User: How does an antibody grip a site that combines exposed hydrophobic side chains with flexible, positively charged arginines? The target is a cupin from Pseudomonadota.

Target: MDTLLQTDSAWDGAPYANYPSGRPEISVLRITVPAHSVLPWHTHPMPNAGYVLSGTITVEKPDGEKRTVNAGDVLPETVGSVHRGVTGDSPVTLIVFYAGSKGMPLSQRR

Starting antibody Fv: VH: QVQLQESGPGLVAPSQSLSITCTVSGFSVSTNIMNWVRQPPGKGLEWLGMIDPIGDKLYNSALKSRLSISKDNSKSQVFLKMNSLHTDDTARYYCARETDYGLDYWGQGTTVTVSS VL: DIVLTQSPASLSASVGETVTITCRASGNIDNELAWYQQKQGKSPQLLVYYASNLFDGVPSRFSGSGSGTQYSLKINSLQPDDFGSYYCQHDYDPSTFGGGTKLEIK

A model of the two together, with the target as the first chain:
Amino acid sequence: MDTLLQTDSAWDGAPYANYPSGRPEISVLRITVPAHSVLPWHTHPMPNAGYVLSGTITVEKPDGEKRTVNAGDVLPETVGSVHRGVTGDSPVTLIVFYAGSKGMPLSQRR
Amino acid sequence: QVQLQESGPGLVAPSQSLSITCTVSGFSVSTNIMNWVRQPPGKGLEWLGMIDPIGDKLYNSALKSRLSISKDNSKSQVFLKMNSLHTDDTARYYCARETDYGLDYWGQGTTVTVSS
Amino acid sequence: DIVLTQSPASLSASVGETVTITCRASGNIDNELAWYQQKQGKSPQLLVYYASNLFDGVPSRFSGSGSGTQYSLKINSLQPDDFGSYYCQHDYDPSTFGGGTKLEIK
């Protein structure tokens, strides 16, 4: 048994607050991002974590703070902070877990 | 050299559907955010929606029940479909590329007239 | 939805004058505002992004300013080629354009 992630803080060091209130609704997405992509700026309203199944992705904030995540690693994503994903010369496949509540959107553009 | 060119039906009867193709060269549709915007004759710009590199879509709130945006990366094409046309849907329809700089490249647009 | 209110709706000015067009947002958009110029019969062209940055090739007589919910486009020393319509746009969800400002020669 290998622990891939155990944290109470996002990748930028910000502590997670409480889980969202209400009836839980877990989502797990497989996302394929082409090489040389710049995804839209967005936020998440709930704790979420992305496992990189293959490839490499860089997550960045508007102020230039960023983190590169390689295959086999898990990124604890920010809640409420504007960020985006960027890919270089190879595509990335992610498995992303969202700890949401019923009716809650997984992301919001800005 | 970046180019976008819209192609549509010209004249369409009310209650039918509109399909417009944006053909792109000089950049990759697969890695860029693509937008649709329309302009009724003599009126302002109206944002219709967008599609991003992972195939996620956003639509104008008032129109979303009638809109569908899709793309074919291998053909460098983006598609707009609008159902249940009204005469008020008469407009010039544009596709545009979105970057951090906003909509930096626009097609020349294609005029669609909805008339019986 | 965030609504952008442009004013004035139309404006007459002479070559060489300085004009200012405003765009008011119904909510804070954190400088995520772009300005476009559209000449009669042409596609819109990006002028300003992130409220105040000039897009490549835009003459320095154009300038954008503002923050929060209040934004402006200023055009110094109007040229004949500047007459047309101007639109602001925000990129929050859903994106919207302002109603436009028609700039006419006096």

Expert: In principle, it must cover the nonpolar surface while leaving the charges paired or in water. Every structure here is computed, and every effect reflects a model's assessment of the interface rather than a measurement. Numbering runs sequentially along each chain. Binder residues are marked heavy or light, and all others are the target's. The baseline is the best design so far.

User: Heavy Pro53 in CDR-H2 rests on Ser37 and Leu39, while heavy Asp100 in CDR-H3 hydrogen-bonds to Trp41 and salt-bridges Arg84. Does heavy P53I/D100H reduce affinity?

Expert: Yes, predicted affinity falls sharply, and no reliable pose emerges. Losing either proline's rigidity or the charge pair could be responsible.

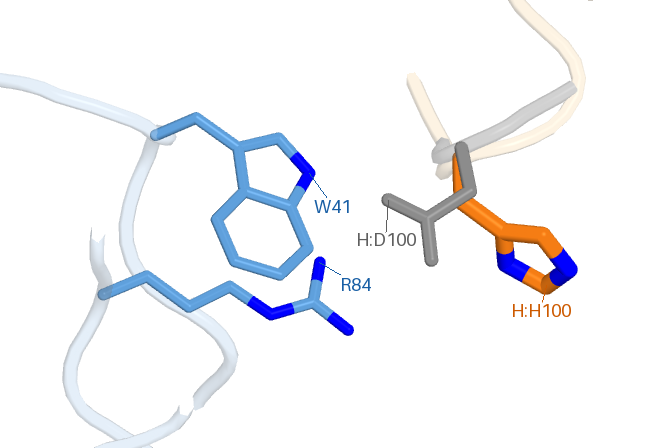
Heavy D100H is overlaid on the baseline pose near Trp41 and Arg84, with the old side chain gray, the new orange and target residues blue. In every panel, a dashed line is a polar contact in that particular model; only those that persist from model to model count as bonds in the text.

User: Heavy Leu58 in CDR-H2 lies against Arg109, and light Asp91 in CDR-L3 grazes Arg109 and Arg110. Should heavy L58I with light D91S enhance or reduce affinity?

Expert: It is expected to do neither, so the baseline stays. Isoleucine keeps the Arg109 contact, heavy Met50 joins it, and light Asp93 hydrogen-bonds to that arginine's backbone, apparently without net benefit.

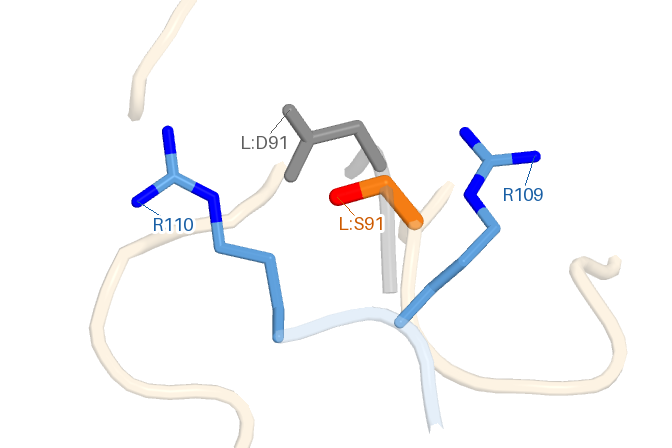
Light D91S appears beside Arg109 and Arg110.

User: Heavy Ser30 in CDR-H1 brushes Pro34 and Ser37. What affinity change is expected for heavy S30K/D100Y, which also replaces Arg84's partner?

Expert: A large predicted decrease, with no dependable pose. Tyrosine cannot form the salt bridge, a plausible cause, although the lysine may contribute.

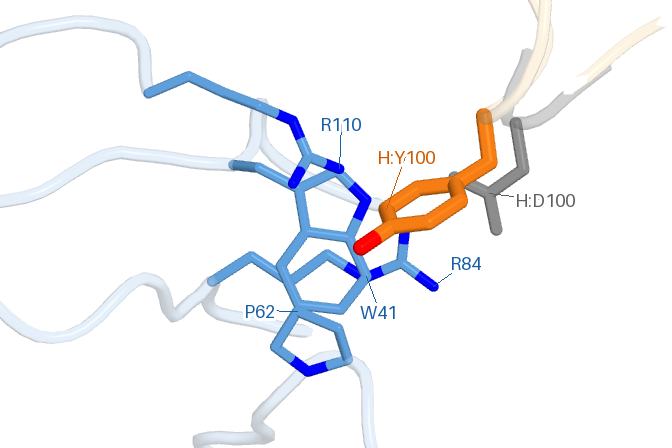
Heavy D100Y is overlaid on the baseline pose among Trp41, Pro62, Arg84 and Arg110.

User: Heavy Asp52 in CDR-H2 meets Pro40, heavy Leu58 meets Arg109, and light Tyr92 in CDR-L3 meets Arg110. Does heavy D52E/L58I with light Y92L make a stronger partner?

Expert: No, a much weaker one is predicted, and its placement is uncertain. Since heavy L58I is tolerated in an earlier mutant, suspicion falls on the longer acid or the lost aromatic ring.

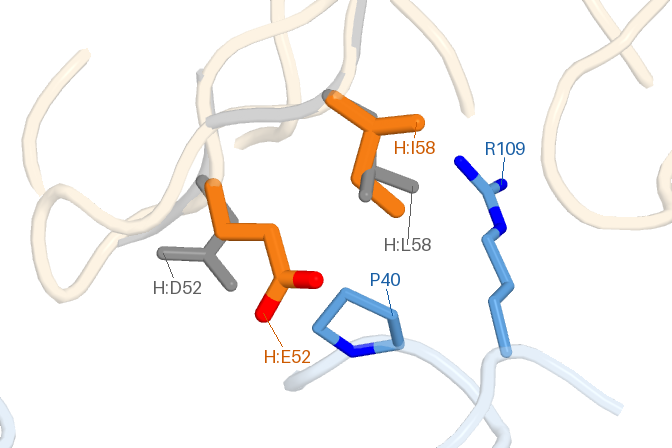
Heavy D52E/L58I is superimposed on the baseline pose by Pro40 and Arg109.

User: Heavy Thr31 in CDR-H1 touches His36 and Ser37, near heavy Pro53 on Ser37 and Leu39. Could heavy T31L/P53E boost binding?

Expert: No, modelled binding drops steeply, leaving no trustworthy pose. A charge beside Leu39 may be costly, as may the bulkier leucine.

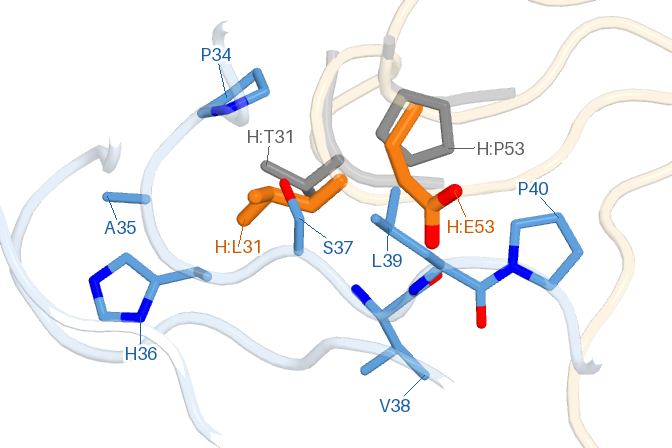
Heavy T31L/P53E is overlaid on the baseline pose along Pro34 through Pro40.

User: Heavy Ile54 in CDR-H2 nestles against Ile31, Val33 and Leu39, and heavy Glu98 in CDR-H3 salt-bridges Arg109. Heavy I54D/E98D: good or bad for binding?

Expert: Bad, with a large predicted loss and no settled pose. Aspartate probably pays to shed water at that hydrophobic patch, and the shortened CDR-H3 acid may reach Arg109 less easily.

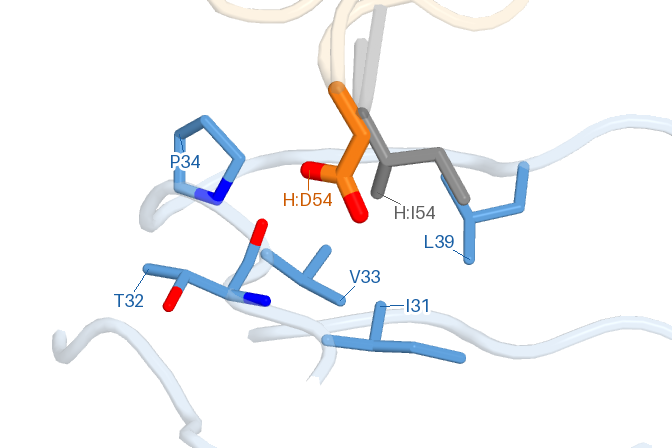
Heavy I54D is superimposed on the baseline pose near Ile31, Val33 and Leu39.

User: Heavy Ile54 covers that patch, while in CDR-L3 light Asp91 skims Arg109 and Arg110 and light Asp93 leans on Arg109. Does heavy I54T with light D91E/D93Y reduce affinity?

Expert: Yes, computed affinity decreases greatly, and the mutant cannot be placed reliably. Threonine offers the patch less nonpolar surface, but the light edits could also matter.

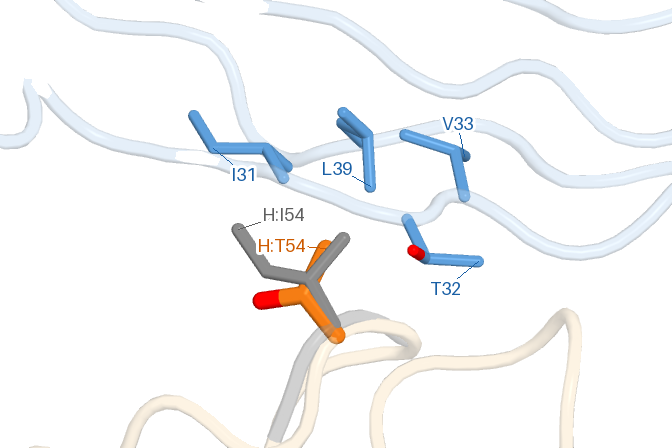
Heavy I54T is overlaid on the baseline pose beside Ile31, Val33 and Leu39.

User: Heavy D52P/L58N replaces the CDR-H2 residues touching Pro40 and Arg109. Is it expected to be enhancing or reducing?

Expert: It is expected to be strongly reducing, with the pose unresolved. Proline might distort the loop, and asparagine removes a hydrophobic surface from beside Arg109.

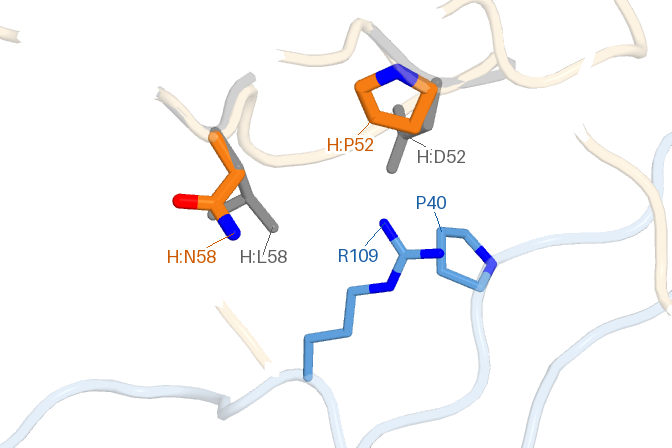
Heavy D52P/L58N is laid onto the baseline pose with Pro40 and Arg109.

User: Heavy Ser30 lightly contacts Pro34 and Ser37, and light Glu32 in CDR-L1 salt-bridges Arg110. What change is expected from heavy S30A with light E32R?

Expert: An increase in predicted affinity, making this mutant the baseline. Alanine keeps the faint contacts, and light Arg32 still lies against Arg110, without the salt bridge. These contacts do not explain the gain.

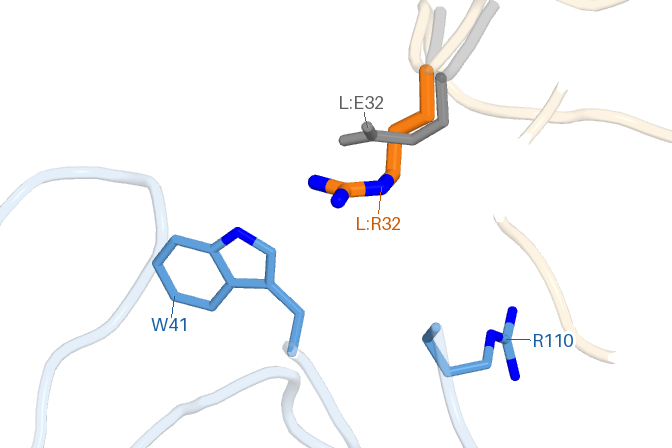
Light E32R appears with Trp41 and Arg110.

User: Heavy Met50 in CDR-H2 grazes Pro40 and Arg109, heavy Asp52 touches Pro40, and heavy Asp100 engages Trp41 and Arg84. Does heavy M50Y/D52V/D100W give a stronger partner?

Expert: No, a far weaker one in the prediction, with no credible pose. The Arg84 charge pair is again impossible, and two large rings may crowd the interface.

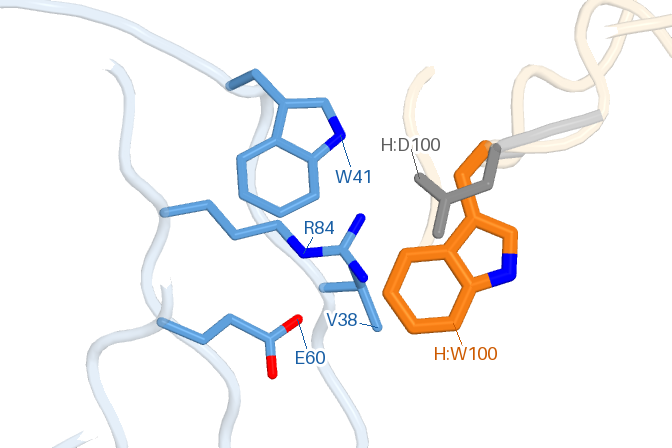
Heavy D100W is overlaid on the baseline pose among Val38, Trp41, Glu60 and Arg84.

User: Heavy Ala30 just reaches Pro34 and Ser37, and heavy Glu98 pairs with Arg109. Could heavy A30I/E98D boost binding?

Expert: No, predicted binding is greatly reduced. Isoleucine contacts Pro34 and the salt bridge survives, but the pose shifts: heavy Asp52 leaves Pro40 for Ser107, and heavy Ile54 loses Val33. Either the added bulk or the shorter acid could pull the loops out of register.

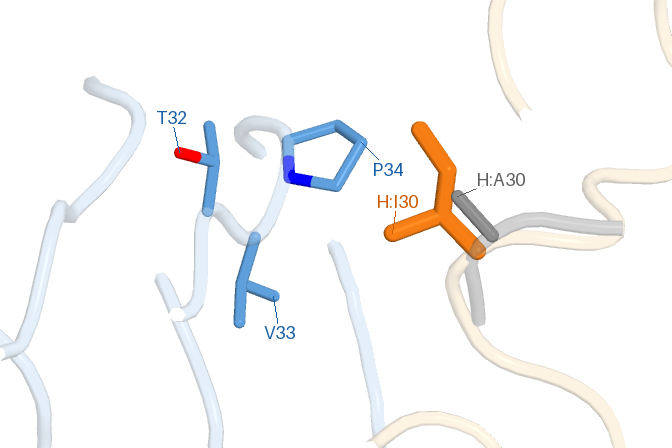
Heavy A30I appears near Thr32, Val33 and Pro34, with the old binder laid onto the new pose.

User: Light Asp91 now makes a backbone hydrogen bond to Arg109, which light Asp93 also touches. Light D91G/D93G: good or bad idea?

Expert: Good, as predicted affinity rises, and both edits join the baseline. Light Gly93 bonds backbone to backbone with Arg109, while light Gly91 makes only glancing contact. Heavy Tyr101 gains contacts with Trp41 and Arg110, though heavy Asp100 loses its Trp41 bond. Glycine's small size and flexibility may let CDR-L3 fit the target's backbone better.

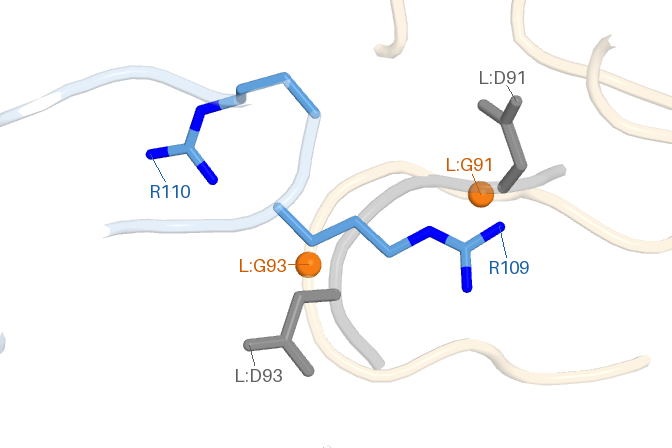
Light D91G/D93G is shown beside Arg109 and Arg110.

User: Heavy Thr31 touches His36, heavy Gly55 in CDR-H2 has no consistent contact, and heavy Tyr101 in CDR-H3 hydrogen-bonds to Trp41 and Arg110's backbone. Does heavy T31S/G55E/Y101E reduce affinity?

Expert: No, modelled affinity increases, and this becomes the baseline. Heavy Ser31 settles against Ser37, and heavy Ala30 against Pro34. Neither glutamate makes lasting contact. A closer CDR-H1 fit or longer-range attraction to the arginines might help, but no edit is isolated.

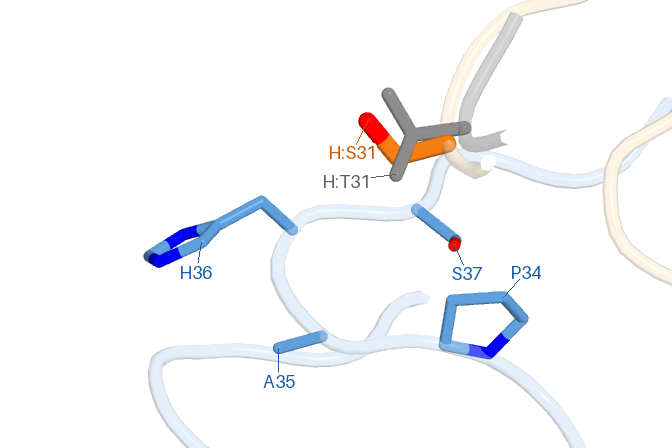
Heavy T31S is shown along Pro34, Ala35, His36 and Ser37.

User: Heavy Ile33 in CDR-H1 rests on Pro40, heavy Ile54 on the hydrophobic patch, and light Tyr92 on Arg110. Is heavy I33V/I54Y with light Y92L enhancing or reducing?

Expert: It is expected to reduce affinity severely, with no clear pose. Tyrosine may be too large for the patch, and the other edits both trim contacting side chains.

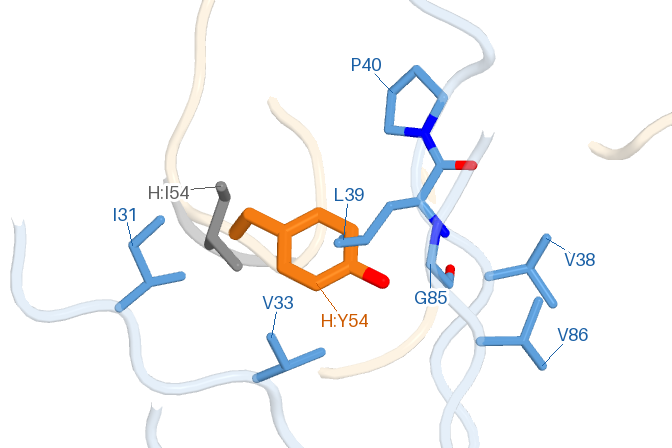
Heavy I54Y is overlaid on the baseline pose near Ile31, Val33, Leu39 and Pro40.

User: Heavy Ser31 contacts Ser37, heavy Asp56 in CDR-H2 brushes Ser107, and light Gly91 skims Arg109 and Arg110. What is expected for heavy S31K/D56E with light G91P?

Expert: A large decrease in predicted affinity. Lysine reaches Ala35 and His36, heavy Ala30 loses Pro34, and glutamate still only brushes Ser107. Proline has no stable contact and may restrict CDR-L3 unfavorably.

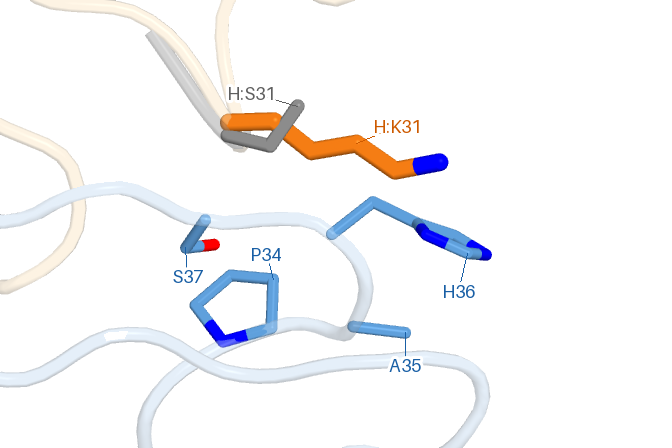
Heavy S31K appears alongside Pro34 through Ser37.

User: Heavy Leu58 lies against Arg109, whose backbone bonds to light Gly93. Does heavy L58W with light G93V make a stronger partner?

Expert: No, a weaker one is predicted. Both new side chains touch Arg109, as does heavy Met50, but the backbone hydrogen bond disappears. The added packing seems not to compensate.

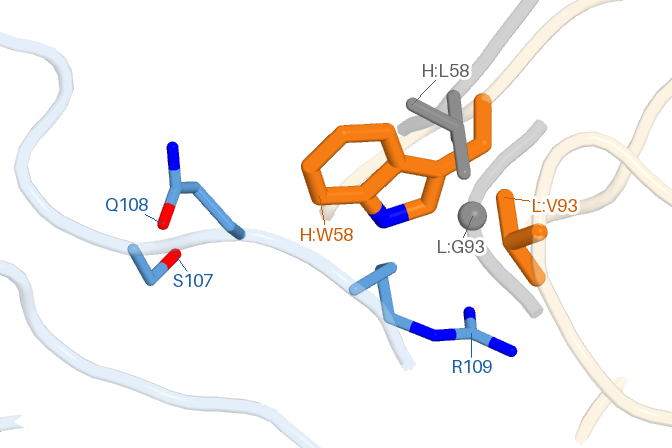
Heavy L58W and light G93V appear with Ser107, Gln108 and Arg109.

User: Heavy Ala30 sits on Pro34, and heavy Pro53 on Ser37 and Leu39. Could heavy A30V/P53Y boost binding?

Expert: No, computed binding weakens greatly. Valine keeps Pro34, and tyrosine contacts Leu39 and Pro40 and hydrogen-bonds to His42. However, the pose moves, separating heavy Ser31 from Ser37, heavy Asp52 from Pro40 and heavy Ile54 from Val33. The extra bulk probably displaces the loops.

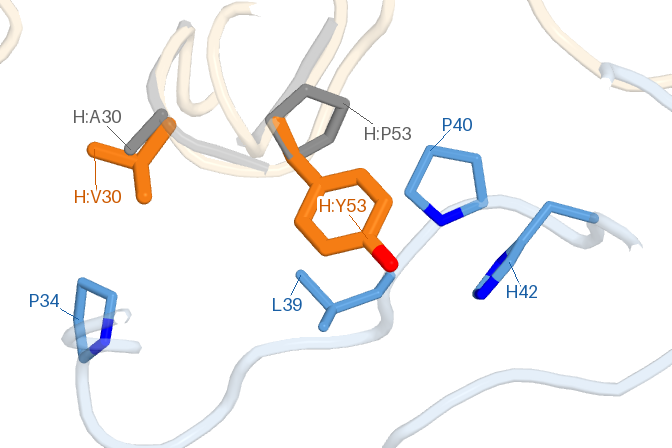
Heavy A30V/P53Y appears near Pro34, Leu39, Pro40 and His42, with the old binder laid onto the new pose.

User: Heavy Ser31 touches Ser37, heavy Met50 grazes Pro40 and Arg109, and heavy Asp52 meets Pro40. Heavy S31T/M50W/D52W: good or bad?

Expert: Bad, as predicted binding drops sharply. Threonine retains Ser37, heavy Trp50 makes little contact, and heavy Trp52 spreads over His42 and Ser107 through Arg109. The binder shifts, and heavy Ile54 loses Val33 and Leu39, suggesting that the rings pry it off the patch.

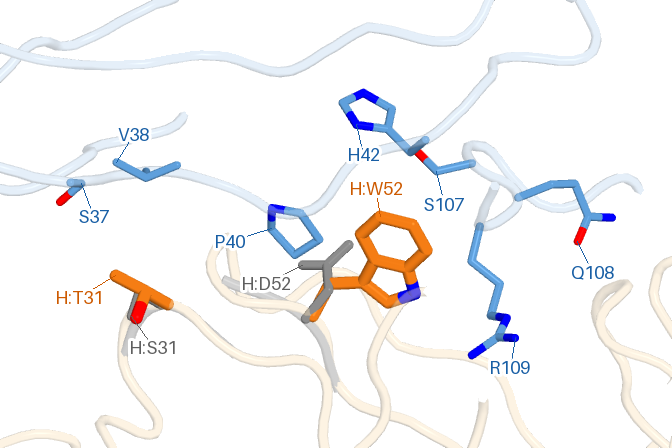
Heavy S31T/D52W appears near Ser37, Pro40, His42 and Ser107 through Arg109, with the old binder laid onto the new pose.

User: Which design is best overall?

Expert: The one carrying heavy S30A/T31S/G55E/Y101E and light E32R/D91G/D93G. It is predicted to bind far better than the start, with a confidently modelled interface.

Final design: VH: QVQLQESGPGLVAPSQSLSITCTVSGFSVASNIMNWVRQPPGKGLEWLGMIDPIEDKLYNSALKSRLSISKDNSKSQVFLKMNSLHTDDTARYYCARETDEGLDYWGQGTTVTVSS VL: DIVLTQSPASLSASVGETVTITCRASGNIDNRLAWYQQKQGKSPQLLVYYASNLFDGVPSRFSGSGSGTQYSLKINSLQPDDFGSYYCQHGYGPSTFGGGTKLEIK

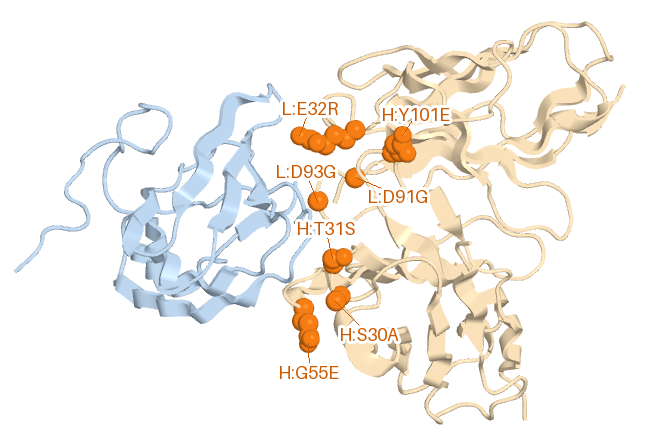
The final complex shows the target in pale blue and the binder in pale orange, with side chains changed from the start as orange spheres.

User: What does this target want from a binder?

Expert: The predictions favor compact hydrophobic packing: heavy Ile54 on Ile31, Val33 and Leu39, with heavy Pro53 beside it and heavy Ile33 sharing Pro40 with the short heavy Asp52. They also favor keeping two acids, heavy Glu98 for Arg109 and heavy Asp100 for Arg84.

Small residues suit heavy positions 30 and 31, and glycines suit light positions 91 and 93, the latter bonding to Arg109's backbone. Heavy Leu58 flanks Arg109, while light Tyr92 and light Arg32 meet Arg110, which seems not to need a salt bridge.

Because every mutant combines edits, these preferences remain inferences. The predictions argue against polar replacements at the hydrophobic patch, removing Arg84's acidic partner, and bulky CDR-H2 residues that gain contacts at the expense of the existing fit.